Target, an OB domain-containing protein from Bacillus (possibly a single domain of it): MELDEIKQYVTHLSEELRLNAVHEQHVIIGGKIVNIIPPFIKENSIFIVSIDDGIGTMNVLVSDDFMSQFKEEVVLGEYVFFEGFANVVSRSIKNEVKKDVSVFAYSLKDITKDEKVL

Starting binder, a 124-residue nanobody: QVQLVESGGGLVQAGGSLRLSCAASGRTFSINAMGWFRQAPGKEREFVAAITSRRGSTYYADSVKGRFTISRDNAKNTVYLQMNSLKPEDTAVYYCAALVYDDSGDGYSIYLYWGQGTQVTVSS

Predicted starting complex, target first:
């Protein structure tokens, strides 16, 4: 799936969101799954699913239950579209301010229904 | 680090209403969002509604839009789910969830905490 196709189904591309995200804003984002990181501590932890949309990558945070519900869709190398909200965190570590942008996803967008976002 | 206690479940007839409550305790200042999930028998736990901490933005599953309203009382660290026009397909165990972003130390950690669940049964 090419970038031009991905654009039709998302509210934001990866780097657009990284630069301009408003904390807690609604997001639909999608791309090829390039990494799935299971929780380091089993209880109360979250999977990190990294997607690549052709411009960059974005980390999507999902629960165990989400992974179970969508186990056939959320597979390394497959294209998926997440619906959720932006998580923007600024941290001060050793006199440096670091900004992290991620998406907490509560649903998948089903693009087979031809529901385009323009 | 965060504890969640649900209340307000029960038996109600179709078309009726219930209000669920979820009280949070512990390190509640680290909560980024709170919400509700539900699990019907033989199904996976599914998202119902969420409310975010800073903006108070609300998000709903399509199946409950217009019938359910999530709200928050910041003074009590409590989230509510007002469920109106209940249908038998709303029958499930409802779980409160809290998304916690903890940035103490040199990195950050993200957790999803769960309550014990409260049963909602909608009879026809």
């Amino acid at each position: 799936m090419e970038l031009d196709e991905i654009k039709q189904y998302v509210t934001h591309l990866s780097e657009e969101l990284r630069l301009n995200a408003v904390h807690e804003q609604h997001v639909i984002i999608g791309g090829k799954i390039v990494n799935i990181i299971p929780p380091f501590i089993k209880e109360n932890s979250i999977f990190i699913v990294s997607i690549d949309d052709g411009i960059g990558t974005m980390n999507v945070l999902v629960s165990d239950d989400f992974m179970s519900q969508f186990k056939e869709e959320v597979v390394l190398g497959e294209y998926v579209f997440f619906e959720g909200f932006a998580n923007v965190v600024s941290r001060s570590i050793k006199n440096e301010v670091k900004k992290d942008v991620s998406v907490f996803a509560y649903s998948l967008k089903d693009i087979t229904k031809d529901e385009k976002v323009l | 680090q965060v504890q969640l206690v649900e209340s307000g479940g029960g038996l109600v007839q179709a078309g009726g209403s219930l209000r669920l409550s979820c009280a949070a305790s512990g390190r509640t200042f680290s909560i980024n969002a709170m919400g509700w999930f539900r699990q019907a028998p033989g199904k996976e736990r599914e998202f119902v509604a969420a409310i975010t901490s800073r903006r108070g933005s609300t998000y709903y599953a399509d199946s409950v839009k217009g019938r359910f309203t999530i709200s928050r009382d910041n003074a009590k660290n409590t989230v509510y789910l007002q469920m109106n026009s209940l249908k038998p397909e709303d029958t499930a165990v409802y779980y409160c969830a809290a998304l916690v972003y903890d940035d103490s130390g040199d990195g950050y950690s993200i957790y999803l905490y769960w309550g014990q669940g409260t049963q909602v049964t909608v009879s026809s």

The site was built around a set of target strands carrying the aromatic residues His26, Phe85, Phe104 and Tyr106. The nanobody's CDR2 met target His23 and Glu24, while CDR3 ran from target Val89, Arg91 and Asp100 across to Asn44, Ile46 and Leu61. The framework also took part, with binder Phe47 against target Tyr106, and binder Glu44 and Arg45 against a target helix bearing Asp65, Ser68 and Gln69. Numbering is sequential along each chain and follows no antibody scheme.

All structures and binding effects described here were computed, and none was measured. Each variant was compared with the parent sequence, meaning the best design up to that point.

Y111S, in CDR3, ranked worse than the starting sequence. Binder Tyr111 had packed against Asn44 in a target loop, and serine still touched that residue. The contact therefore survived with a much smaller side chain, which suggested that the broad surface of the ring was worth something. Tyrosine was kept.

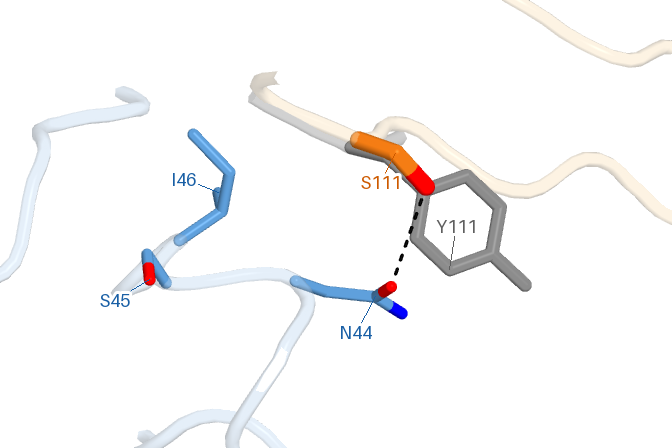
Y111S beside target Asn44, Ser45 and Ile46, with the old side chain in gray, the new one in orange and target residues in blue. Dashes in these pictures mark polar contacts in a single prediction; the text counts only contacts that most of the models share.

With Y108P, also in CDR3, the modelled interaction got weaker. Binder Tyr108 had lain against target Arg91 and Asp100, a setting that suits an aromatic ring with a polar tip, whereas proline only grazed them. The backbone hydrogen bond between binder Leu112 and target Asn44 disappeared too. Lost packing and proline's constraint on the loop could both have contributed.

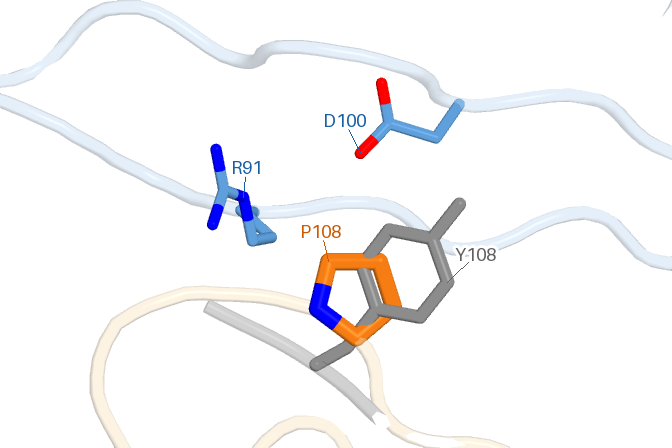
Y108P with target Arg91 and Asp100.

G107V, one position earlier in the loop, was predicted to be helpful and became the parent sequence. Binder Gly107 had made only marginal contact with target Arg91, and the same was true of valine, so direct contacts did not explain the gain. One possibility was that replacing a flexible glycine with a branched residue restricted CDR3 to more useful conformations.

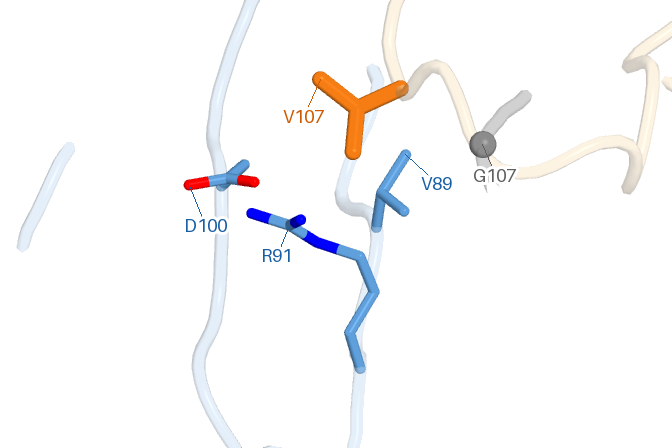
G107V near target Val89, Arg91 and Asp100, with the old binder laid onto the new pose.

The CDR2 substitution Y59M ranked worse than this new parent. Binder Tyr59 had done two jobs, packing against target His26, Phe85 and Tyr106 and hydrogen bonding to the backbone of target Glu24 and His26. Methionine preserved the packing but, having no hydroxyl, lost the bonds. New contacts appeared elsewhere, from binder Tyr101 to target His23 and from binder Val107 to target Asp100 and Ser102, but they evidently did not compensate.

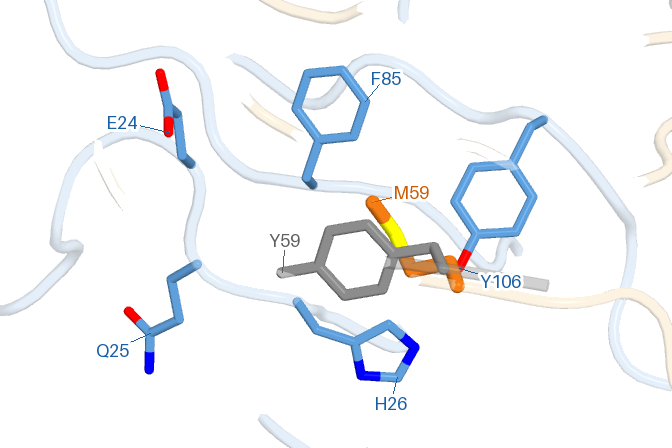
Y59M among target Glu24, Gln25, His26, Phe85 and Tyr106.

L112A, in CDR3, was predicted to be very harmful, and the variant had no reliable binding pose. In the parent, binder Leu112 only brushed target Asn44, Ser45 and Ser63, too little to account for so large an effect. The leucine may have been supporting the shape of the loop, a role for which alanine would be too small.

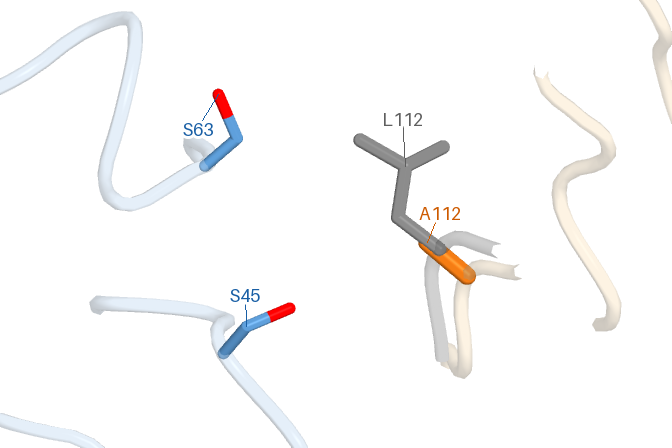
L112A near target Ser45 and Ser63, with the variant laid onto the earlier design's pose.

T52V in CDR2 also ranked far worse and could not be placed on the target with confidence. Binder Thr52 had hydrogen bonded to target Glu24 while packing against both Glu24 and Phe85. Valine is nearly the same shape but has a methyl group in place of the hydroxyl. That pointed to the hydrogen bond as the important feature, since the acidic side chain would otherwise face a nonpolar group.

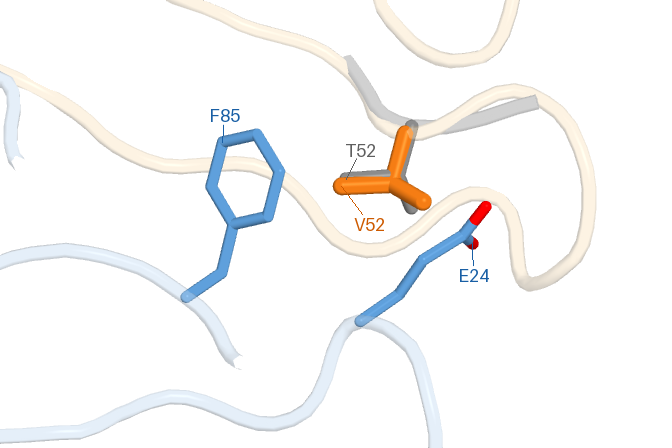
T52V with target Glu24 and Phe85, the variant laid onto the earlier design's pose.

R54E, a charge reversal in CDR2, made the modelled interaction stronger and was carried forward alongside G107V. Like the arginine before it, binder Glu54 packed against target His23 and made a backbone hydrogen bond to target Glu24. It also brought a negative charge close to Glu24, which would ordinarily be unfavorable. The contacts thus offered no clear reason for the improvement, although they showed that arginine was not needed to maintain them.

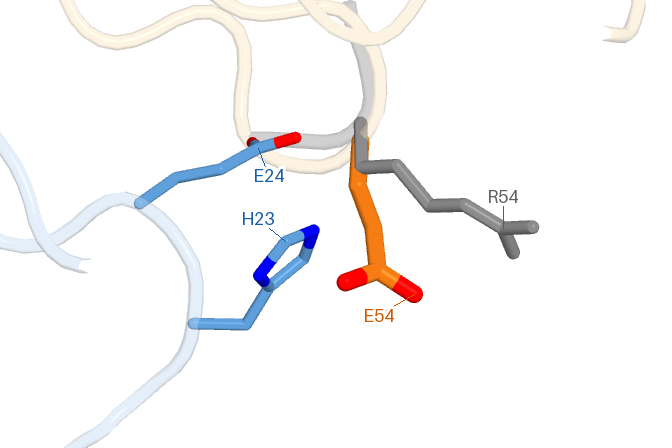
R54E beside target His23 and Glu24.

Y111S, tried again on the parent carrying R54E+G107V, ranked far worse. This time the serine hydrogen bonded to target Asn44 as well as packing against it, and binder Tyr108 gained a contact with target Ile48. However, binder Asp106 lost the backbone hydrogen bond it made to target Arg91 in the parent, and binder Ile110 came away from target Ile46. The ring may have helped seat the whole loop, something a local hydrogen bond could not replace.

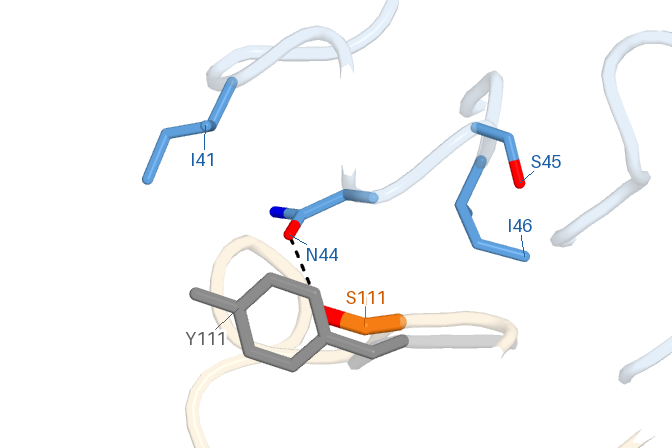
Y111S with target Ile41, Asn44, Ser45 and Ile46.

S53G, in CDR2, weakened the modelled interaction sharply. Binder Ser53 had been only lightly in touch with target Glu24, and glycine actually formed a backbone hydrogen bond to it, so the contacts did not account for the loss. Glycine may have loosened the turn that presented the neighboring binder residues to Glu24.

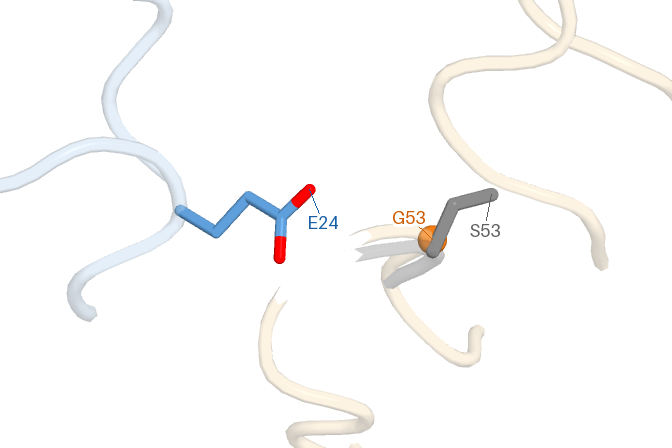
S53G next to target Glu24.

Repeating Y59M on the current parent was predicted to be strongly harmful. Where binder Tyr59 had joined hydrogen bonds to the target backbone with packing on target His26, Phe85 and Tyr106, the methionine variant gave no dependable pose. The direction matched the earlier result and again suggested that hydrophobic bulk alone was insufficient.

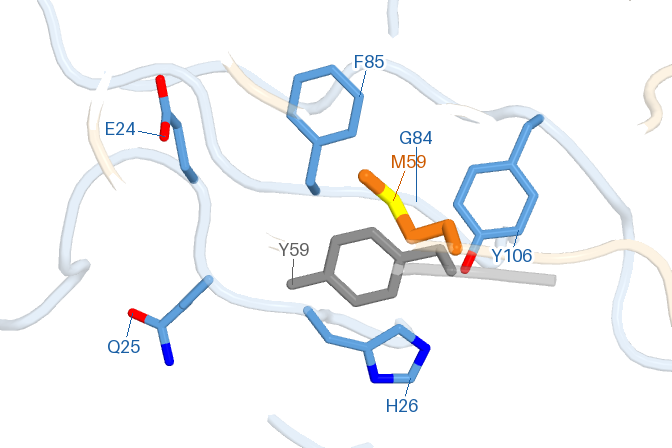
Y59M with target Glu24, Gln25, His26, Gly84, Phe85 and Tyr106.

The conservative CDR3 substitution I110V was predicted to be harmless, with a rank about level with the parent. Valine retained the packing of binder Ile110 against target Ile46 and Leu61 and added a backbone hydrogen bond to target Asn44. This hydrophobic patch appeared to accept either branched side chain. With no clear gain, isoleucine stayed.

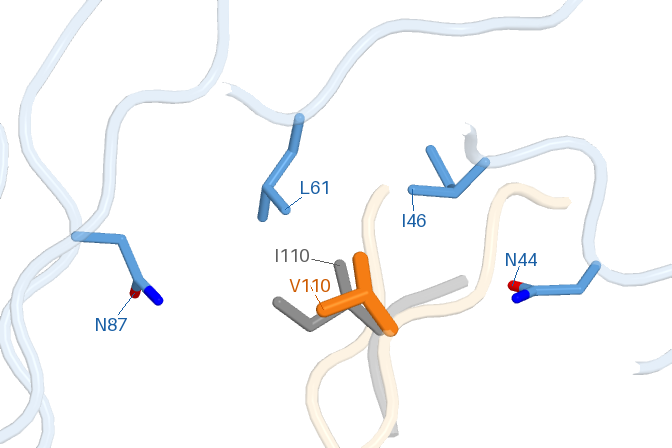
I110V among target Asn44, Ile46, Leu61 and Asn87.

Y108S ranked far worse than the parent. Unlike binder Tyr108, the serine held no steady contact with target Arg91, Asp100 or any other target residue. The pose shifted, and the backbone hydrogen bond from binder Asp106 to Arg91 was lost. Since serine lacks proline's rigid backbone, the simplest reading of both substitutions was that this position needed the reach and surface of the ring.

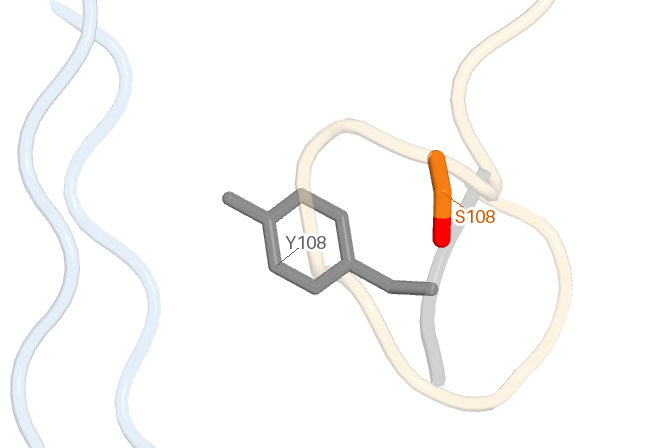
Y108S, with the old binder laid onto the new pose and no target residue close enough to be drawn.

S104D, in CDR3, left the modelled interaction essentially unchanged and was not adopted. Binder Ser104 had no consistent target contact, while aspartate made a hydrogen bond through its backbone to target Arg91. Binder Arg55 gained a bond to the backbone of target His23, and binder Val107 and Tyr108 reached target Ile48 and Ile37, respectively. In exchange, binder Asp106 lost its bond to Arg91 and binder Ile110 its packing on target Ile46, so gains and losses may have cancelled.

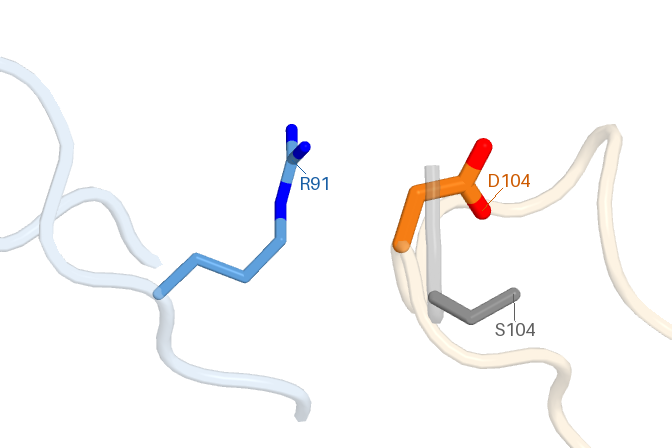
S104D with target Arg91, the old binder laid onto the new pose.

With Y59V, the modelled interaction became much weaker, and no credible pose emerged. Valine could neither supply the hydrogen bonds of binder Tyr59 to the backbone of target Glu24 and His26 nor match its reach toward target Phe85 and Tyr106. The missing phenol group was common to every replacement tried here.

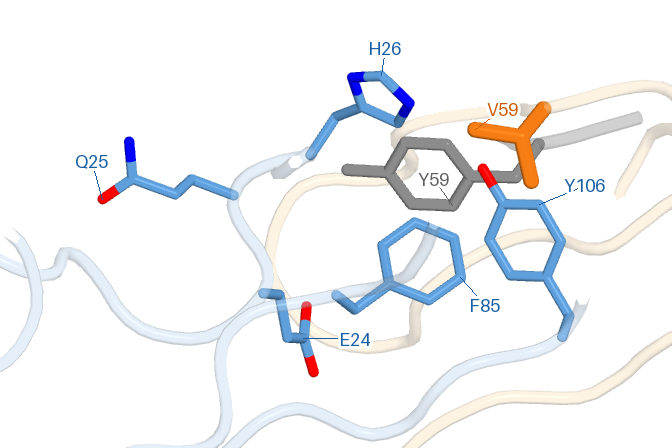
Y59V among target Glu24, Gln25, His26, Phe85 and Tyr106.

Y113L, at the end of CDR3, ranked worse. Binder Tyr113 had only skimmed target Asn44 in the parent, and leucine kept no steady target contact. Binder Asp103 gained a salt bridge with target Arg91, but binder Ile110 lost its packing on target Ile46. The cost may therefore have been indirect, arising from a change in how the loop sat.

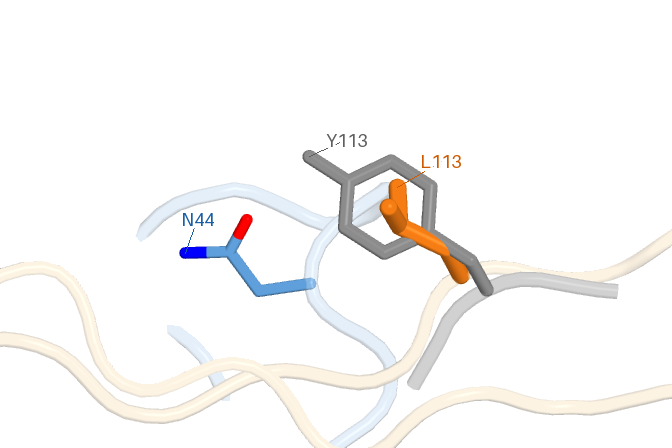
Y113L near target Asn44.

The best design overall carried R54E+G107V. It ranked far better than the starting nanobody, and its predicted interface was moderately confident.

Final sequence: QVQLVESGGGLVQAGGSLRLSCAASGRTFSINAMGWFRQAPGKEREFVAAITSERGSTYYADSVKGRFTISRDNAKNTVYLQMNSLKPEDTAVYYCAALVYDDSGDVYSIYLYWGQGTQVTVSS

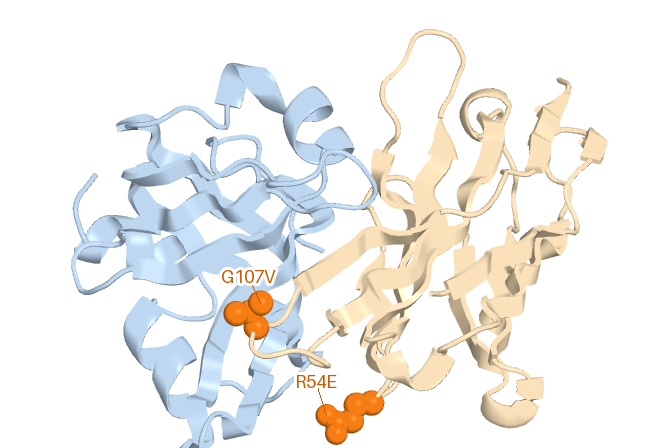
The final complex, with the target in pale blue, the binder in pale orange and the side chains that differ from the start as orange spheres.

Taken together, the predictions favored a CDR2 that gave the target polar partners, with the hydroxyl of binder Thr52 for target Glu24, and binder Tyr59 bonding to the target backbone while packing on target His26, Phe85 and Tyr106. In CDR3, they favored tyrosine at binder position 108 against target Arg91 and Asp100, tyrosine at 111 against target Asn44, and isoleucine or valine at 110 for target Ile46 and Leu61. The packing of binder Ala33, Phe47 and Leu99 on the target's aromatic strands persisted, as did the salt bridge from binder Arg45 to target Asp65, but none was tested by substitution.

Glutamate was preferred to arginine at binder position 54 and valine to glycine at 107, for reasons the contacts did not reveal. The predictions argued against nonpolar replacements at 52 and 59, small residues at 108 and 111, and glycine at 53. They also discouraged trimming binder Leu112 or Tyr113, whose side chains seemed to matter more than their slight target contacts implied.